# Side-chain replacements in a minibinder against alkylmercury lyase

The target was alkylmercury lyase from Nocardiaceae.

Target sequence: MMHLEILQVPDCPNVQLLEQRIEHVLAEESIDWELRHVIVDDPRSARLAGMTGSPTLLVDGRDPFAEPDQVPNVSCRLYRDSTGEVGGAPTVAALRGAFGMAAPTADVEGDE

Starting minibinder: RENYERIFERVYRLVERNPEADIGRPMNLTNSEGSILFGYDRREGLTLLEARVADPRVREIFERWRRRQQQ

Co-folded model of the target and the binder:
Amino acid sequence: MMHLEILQVPDCPNVQLLEQRIEHVLAEESIDWELRHVIVDDPRSARLAGMTGSPTLLVDGRDPFAEPDQVPNVSCRLYRDSTGEVGGAPTVAALRGAFGMAAPTADVEGDE
Amino acid sequence: RENYERIFERVYRLVERNPEADIGRPMNLTNSEGSILFGYDRREGLTLLEARVADPRVREIFERWRRRQQQ
């Protein structure tokens, strides 16, 4: 079972977009998964939860889109895709990559 | 090398396309070269709140880009 967490500020407009993309991608898979939301609205809570802007997606406790210079924060998180376009959530393609690398044998530390 | 003017344009288009995203909260874009924090002001449009990137001219580049948008 894959455990998904969306770390978010209250009323974040991009959470629904992220949810819709997650559901779209995972409808193609036969993997059991669950999703929960964590409301984070101050810098201390962001540090404790590991939210580096809203929304942050954790897949089994890890952010598949983490960058080295990211620090916990309560701003809106923008995402760039491979073409350089900017959005408020990871693309369907990026999510497929994150779930595909995590899905077949992701409970171990490496790819097959 | 980042092309910062393209980044600013793409962020501006994102905000322009999503009027519900005007919640007054800053917007953070981070990559391997650093991070940029944007704001949105109804009078001024896209604003640059903070930039922690290698290129020291990024604020100058932003202001030049912004002036062109106002013409």

Every structure and binding effect described here was computed, not measured.

## Asp22Tyr

The bottom line on Asp22Tyr was a large improvement in predicted binding over the starting design. Asp22, in a binder loop, had made no lasting contact with the target. The tyrosine hydrogen-bonded to target Asn14 and packed against target Cys76. Nearby, binder Ala21 settled against target Pro13, while binder Arg25 let go of target Val9, Ser75 and the Val74 backbone.

Tyrosine probably suited this spot because it offered reach, a ring to pack with and a polar tip, none of it carrying a charge. This mutant became the working design.

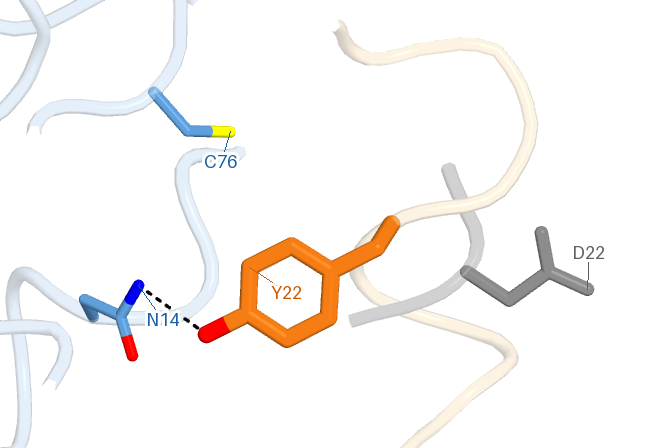
Asp22Tyr with target Asn14 and Cys76, showing the old side chain in gray, the new one in orange and the target's residues in blue. In every panel, a dashed line is a polar contact in that particular model; the text counts only contacts that most of the models share.

## Met27Tyr + Asn28Gln

For Met27Tyr + Asn28Gln, predicted binding was far lower than for the working design. Both positions lay in the binder's first strand, where Met27 had rested on target Cys76 and Leu78 and Asn28 had paired with the same residues, backbone to backbone. The mutant could not be placed reliably on the target, so there were no new contacts to interpret. A rigid ring may have fitted poorly where flexible methionine had been, but the replacements were not tested separately. Neither was kept.

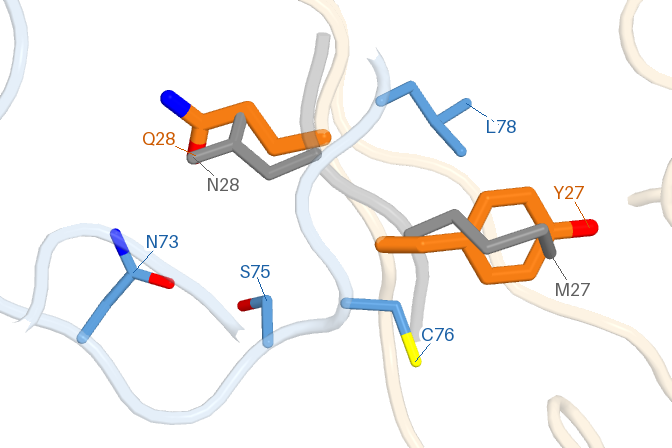
Met27Tyr + Asn28Gln with target Asn73, Ser75, Cys76 and Leu78.

## Asn31Thr

The Asn31Thr mutant's predicted affinity increased over that of the working design. In the binder's first strand, Asn31 had only grazed target Glu67 and Arg80, and the threonine merely brushed Arg80. The clearer changes were elsewhere: binder Leu14 picked up target Leu78, and binder Thr30 moved from target Gln70 to Glu67. Because β-branched threonine favors an extended backbone, the benefit may have come indirectly, through a better-seated strand. Thr31 joined Tyr22 in the working design.

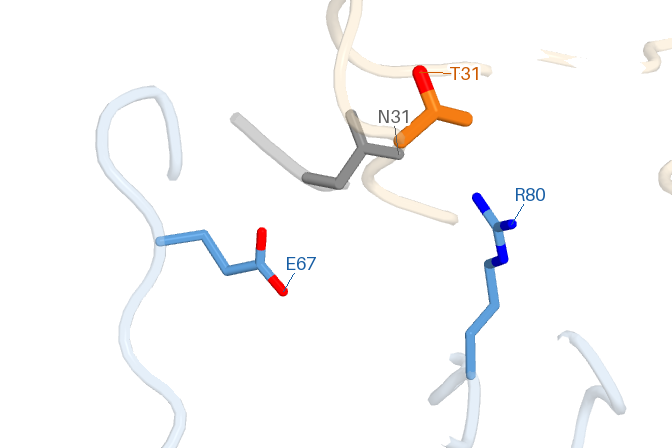
Asn31Thr with target Glu67 and Arg80.

## Arg25His + Asn28Tyr

Carrying Arg25His + Asn28Tyr, the binder was predicted to bind about as well as the working design. In the binder loop, Arg25 had hydrogen-bonded to the backbone of target Asp11 and leaned on target Cys76, whereas the shorter histidine only skimmed Cys76. Binder Tyr28 preserved the strand pairing, lay against target Gln70 and Asn73, and hydrogen-bonded to the backbone of target Val71. Binder Thr30 also engaged target Gln70, while binder Met27 lost target Cys76. Gains along the strand may have offset the losses, and the pair was not carried forward.

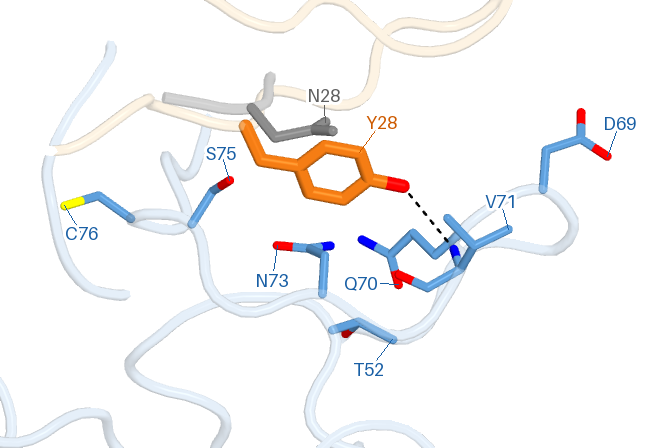
Asn28Tyr with its target neighbors, including Gln70, Val71, Asn73 and Cys76.

## Glu2Trp

Per the model, Glu2Trp probably impaired recognition of the target relative to the working design. Glu2, in the binder's N-terminal loop, had formed a salt bridge with target Arg80. Tryptophan packed against that arginine instead, and binder Ile7 lost its own contact with it. Binder Arg10 also gave up hydrogen bonds to the backbone of target Thr83 and Gly84. New contacts from binder Thr30 and Ser32 to the target loop spanning Glu67 to Gln70 evidently did not compensate. An opposite charge seemed a better partner for Arg80 than an aromatic face, and Glu2 stayed.

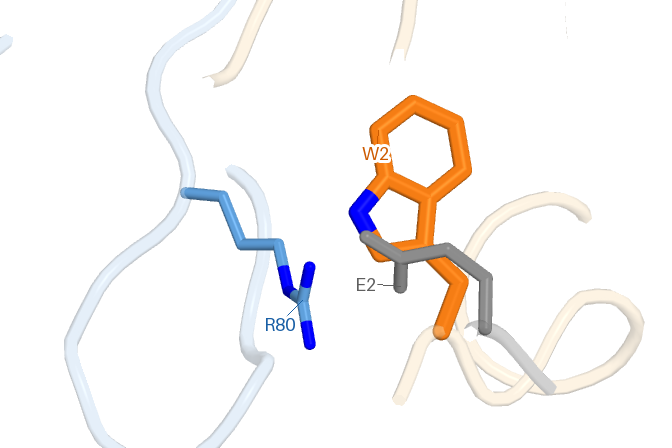
Glu2Trp with target Arg80.

## Ile7Trp + Arg25Ile

The net result of Ile7Trp + Arg25Ile was poorer predicted binding than the working design's. In the binder's first helix, Ile7 had rested on target Arg80, and the tryptophan extended onto target Gly84 and Val86 as well. Binder Ile25 kept contact with target Cys76 and added Val9 and Ser75, but could not supply arginine's hydrogen bond to the target Asp11 backbone.

Although binder Thr30 gained contacts with target Gln70 and Arg80, the helix paid a price: Arg10 lost contacts with target Thr83 and Gly84, and Val11 came off target Val86. The bulky indole may have nudged the helix aside, though either replacement could have been responsible. Both were dropped.

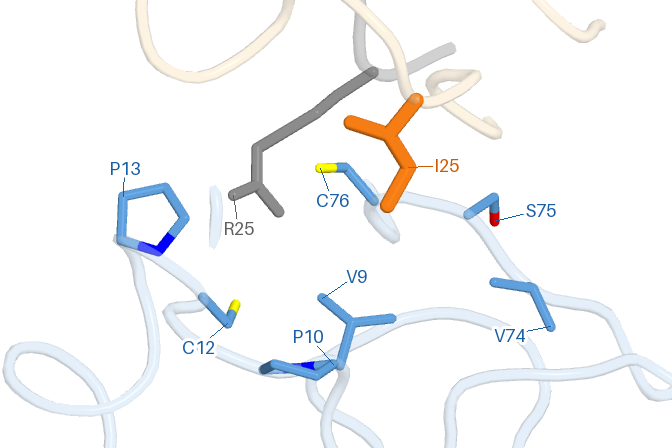
Arg25Ile with its target neighbors, including Val9, Pro13, Ser75 and Cys76.

## Glu2Phe + Val11Ala

For Glu2Phe + Val11Ala, computed binding fell far below that of the working design. Binder Phe2 could not form the salt bridge and scarcely reached target Arg80. In the first helix, Val11 had nestled against target Leu78 and Val86, while alanine made only glancing contact with Val86. Binder Leu14 also lost target Leu78, and binder Arg10 loosened from target Thr83 and Gly84, although binder Leu29 gained target Tyr79. A charge pair and hydrophobic packing disappeared together, so the cost could not be divided between them. The working design was unchanged.

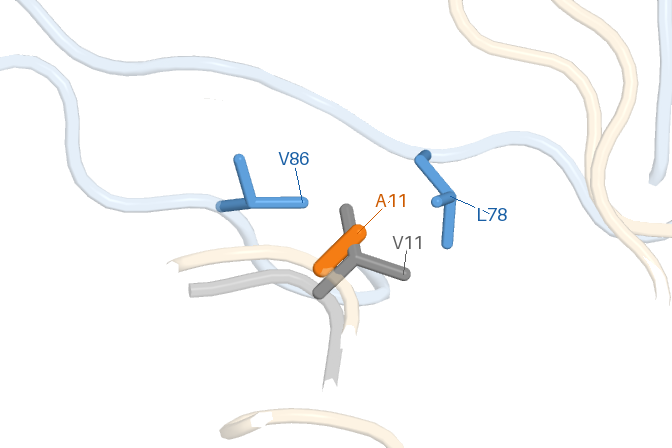
Val11Ala with target Leu78 and Val86.

## Val11Asn

The Val11Asn mutant's modelled affinity decreased sharply from that of the working design. Here binder position 11 changed alone. Asparagine made only marginal contact with target Leu78 and Val86, where valine had packed, and no other contacts shifted. The two side chains are similar in size, which pointed to chemistry and shape: an amide needs hydrogen-bond partners that these aliphatic side chains cannot provide. Val11 was retained.

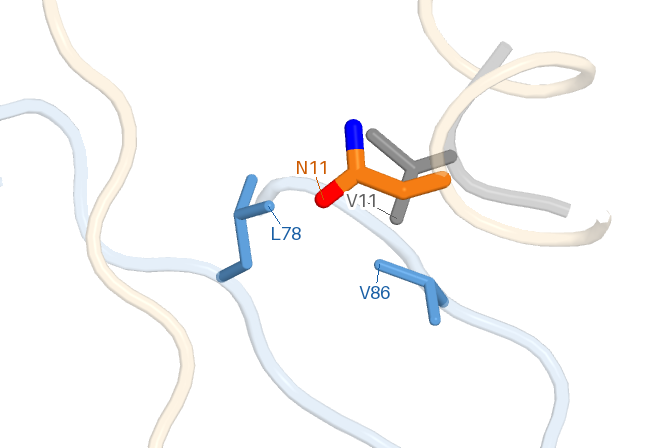
Val11Asn with target Leu78 and Val86.

## Arg10Ala + Thr30Gln

With Arg10Ala + Thr30Gln, the binder was predicted to be stronger than the working design. From the first helix, Arg10 had stretched along target Gly84, Glu85 and Val86, forming a salt bridge with Glu85 and hydrogen bonds to the Thr83 and Gly84 backbone. Alanine kept only the packing on Val86, but binder Arg13 took over the salt bridge. On the strand, Gln30 reached target Gln70 as well as Glu67, while binder Leu29 lost target Arg80.

Alanine's preference for helices and glutamine's longer reach were both plausible contributors, but neither was isolated. The arginine's extensive contacts were at least dispensable in this combination. Both replacements entered the working design.

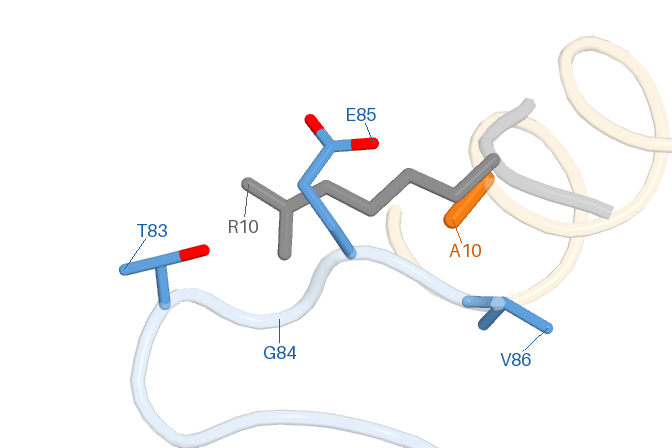
Arg10Ala with target Thr83, Gly84, Glu85 and Val86.

## Leu29Phe

According to the model, Leu29Phe probably left recognition of the target as it was in the updated working design. Leu29, on the binder strand, had lain against target Leu78. Phenylalanine kept that contact and spread onto target Arg80 and Val86, but binder Ile7 lost its contact with Arg80. The site apparently had room for a larger hydrophobic group, which redistributed the packing without improving it. Leucine stayed.

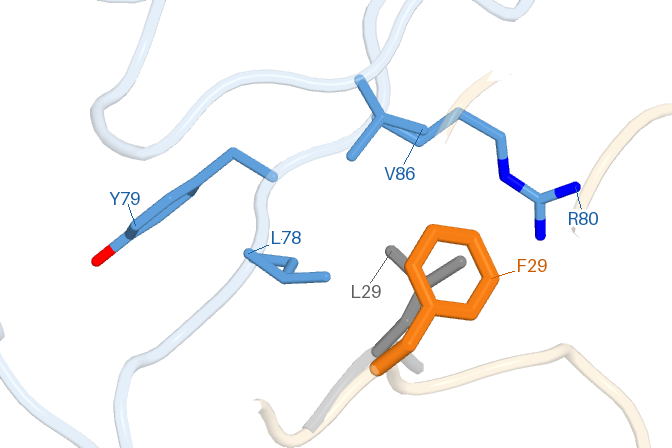
Leu29Phe with target Leu78, Tyr79, Arg80 and Val86.

## Leu14Ile

The bottom line on Leu14Ile was poorer predicted binding than the working design's. Leu14, in the binder's first helix, had covered target Leu78, Val86 and Gly87. Isoleucine held on to Val86 and Gly87 but missed Leu78. Binder Val11 also lost target Val86, even as binder Leu29 gained Val86 and Arg80. With size and hydrophobicity essentially unchanged, the likely cause was shape, since isoleucine branches closer to the backbone. Leu14 was kept.

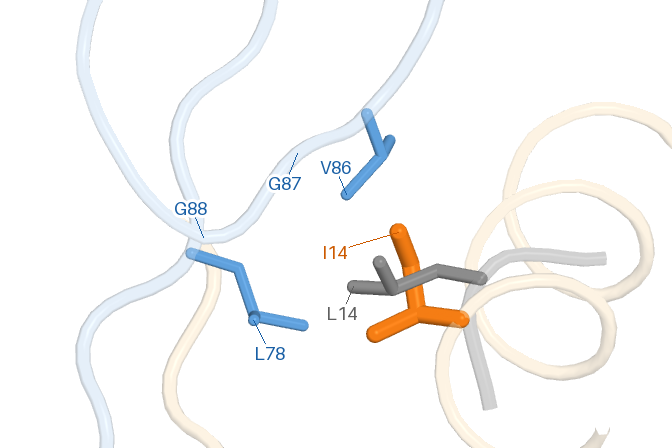
Leu14Ile with target Leu78, Val86, Gly87 and Gly88.

## Asn28Leu

For Asn28Leu, predicted binding held steady against the working design. Leucine made the same main-chain hydrogen bonds to target Cys76 and Leu78 as asparagine had, so this strand position appeared to work chiefly through its backbone. Its tolerance of leucine, and earlier of tyrosine, made Met27Tyr the likelier source of trouble in Met27Tyr + Asn28Gln, without proving it. Asn28 remained.

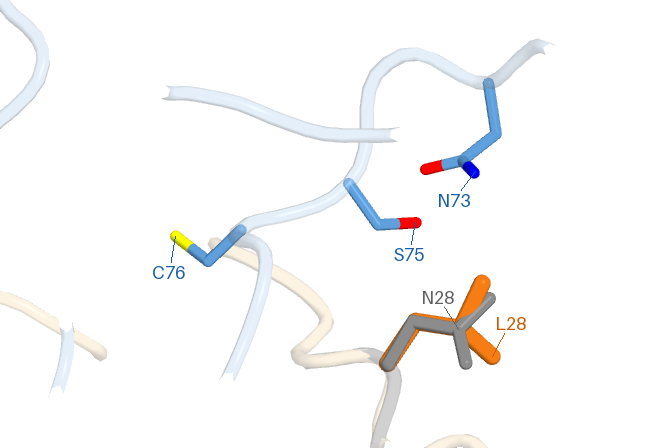
Asn28Leu with target Asn73, Ser75 and Cys76.

## Arg13Lys

The Arg13Lys mutant's computed affinity was maintained at about the working design's level. Arg13, in the binder's first helix, had formed a salt bridge with target Glu85, whereas lysine found no persistent partner despite its matching charge. The bridge therefore seemed to contribute little, as is common when water competes for a charge pair. The replacement was not adopted.

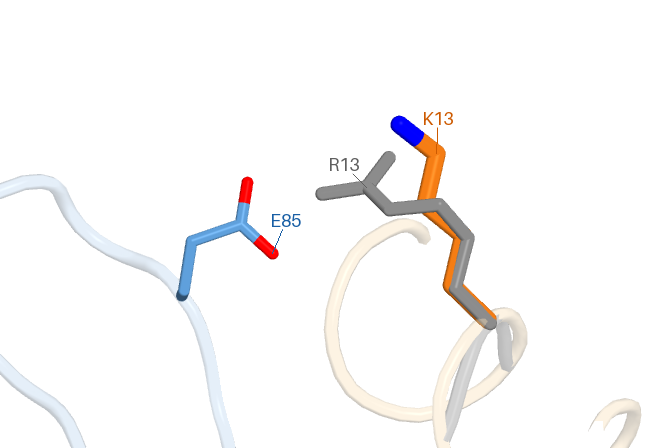
Arg13Lys with target Glu85.

## Arg13Lys + Leu29Ala

Carrying Arg13Lys + Leu29Ala, the binder was expected to be weaker than the working design. This time binder Lys13 did bridge to target Glu85, and binder Ala29 still touched target Leu78, so the contact partners alone did not explain the drop. Because Arg13Lys had been neutral by itself, Leu29Ala was the probable cause. A methyl group would bury much less of target Leu78 than a leucine side chain. The mutant was set aside.

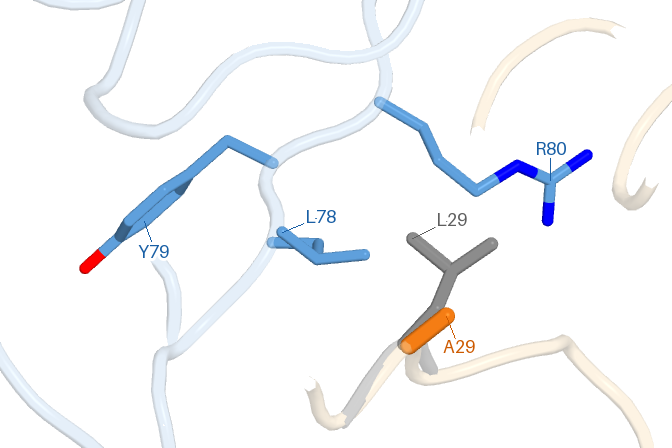
Leu29Ala with target Leu78, Tyr79 and Arg80.

## Arg13His

Per the model, Arg13His probably left recognition intact compared with the working design. The shorter, mostly uncharged histidine lost the salt bridge to target Glu85 and made no stable contact in its place. This supported the view that the binder helix did not depend on that bridge. Arg13 stayed.

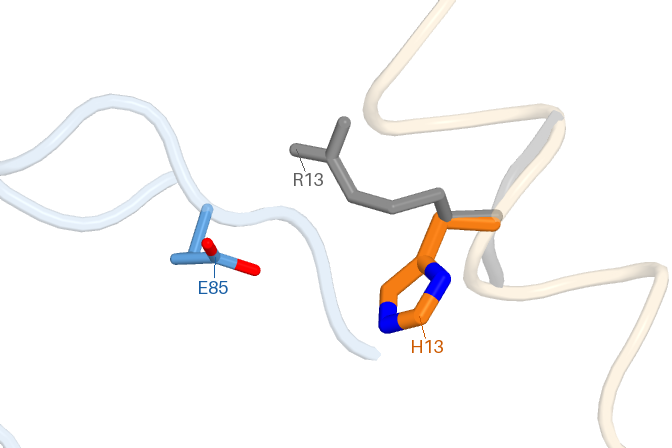
Arg13His with target Glu85.

## Pro26Lys + Leu29Glu

The upshot of Pro26Lys + Leu29Glu was poorer modelled binding than the working design's. In the binder loop, Lys26 retained proline's main-chain hydrogen bond with target Cys76. On the strand, Glu29 exchanged packing on target Leu78 for a salt bridge with target Arg80. That was plausibly a bad trade, consistent with the tolerance of phenylalanine and the apparent cost of alanine at this position. Losing proline's rigidity may also have mattered, and neither replacement was kept.

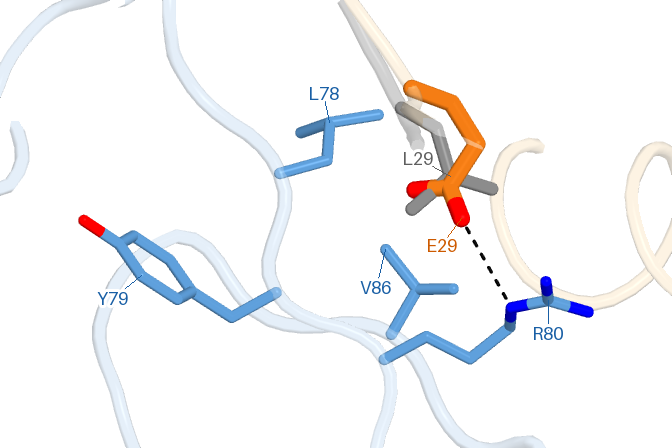
Leu29Glu with target Leu78, Tyr79, Arg80 and Val86.

## Arg6Ala

For Arg6Ala, predicted binding was level with that of the working design. Neither arginine nor alanine at this position in the binder's first helix made sustained contact with the target. Both residues sit comfortably in helices, so there was presumably little to gain or lose. The working design kept Arg6.

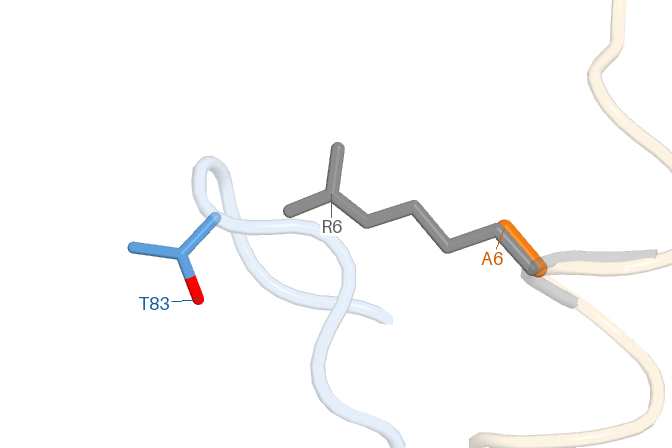
Arg6Ala with target Thr83.

## Arg13Glu

The Arg13Glu mutant's predicted affinity stayed close to that of the working design. The salt bridge to target Glu85 disappeared, and binder Glu13 settled on no other partner. Even charge reversal carried no clear penalty, perhaps because the side chain could turn toward solvent. The replacement was not carried forward.

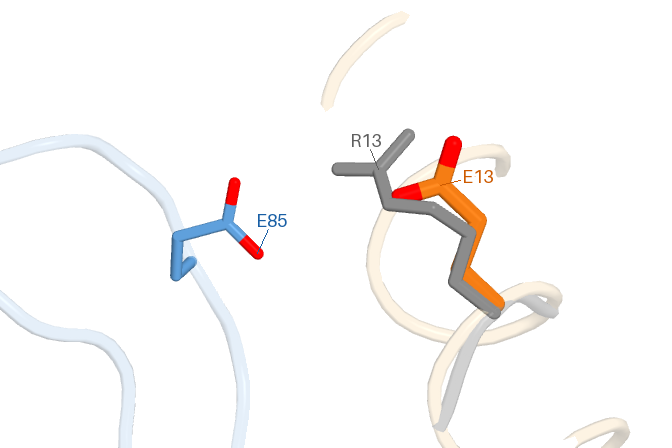
Arg13Glu with target Glu85.

## Arg10Ala + Asp22Tyr + Thr30Gln + Asn31Thr

The best design of the series combined these four replacements. It was predicted to bind far better than the starting design, and its interface was modelled with confidence.

Its sequence was: RENYERIFEAVYRLVERNPEAYIGRPMNLQTSEGSILFGYDRREGLTLLEARVADPRVREIFERWRRRQQQ

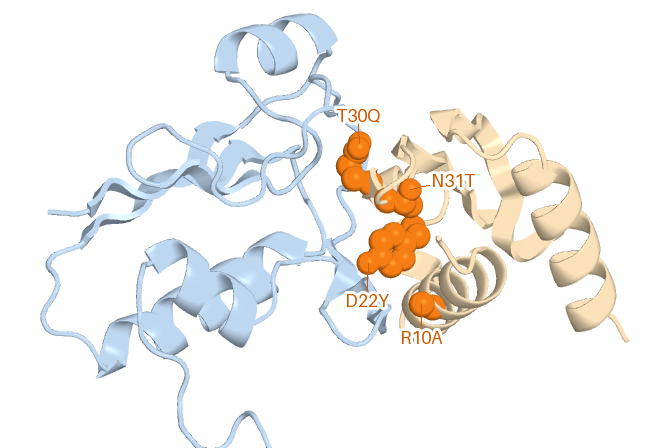
The whole complex, with the target in pale blue, the binder in pale orange and the side chains from Arg10Ala + Asp22Tyr + Thr30Gln + Asn31Thr as orange spheres.

## What this target wants from a binder

The predictions favored well-fitted hydrophobic cover over target Leu78 and Val86. The binder helix supplied Val11 and Leu14, and the strand added Met27 and Leu29 against Leu78. Valine was strongly preferred to asparagine at binder position 11, and leucine was preferred even to its isomer at 14. Position 29 accepted leucine or phenylalanine, while mutants with a small or charged residue there fared worse.

Beside that patch, the favored designs paired the backbone of binder residues 26 and 28 with target Cys76 and Leu78, leaving some freedom in the side chain at 28. Tyrosine at binder position 22, reaching target Asn14 and Cys76, gave the largest predicted gain. Threonine was favored at 31, as was alanine at 10 together with glutamine at 30.

Charge appeared to matter selectively. The predictions favored keeping binder Glu2 opposite target Arg80, whereas the bridge from binder position 13 to target Glu85 was expendable. They argued against aromatic residues at binder position 2 and, on the weaker evidence of paired replacements, at 7 and 27. Above all, they disfavored shrinking or adding polarity to the side chains over target Leu78 and Val86, even when new contacts formed in exchange.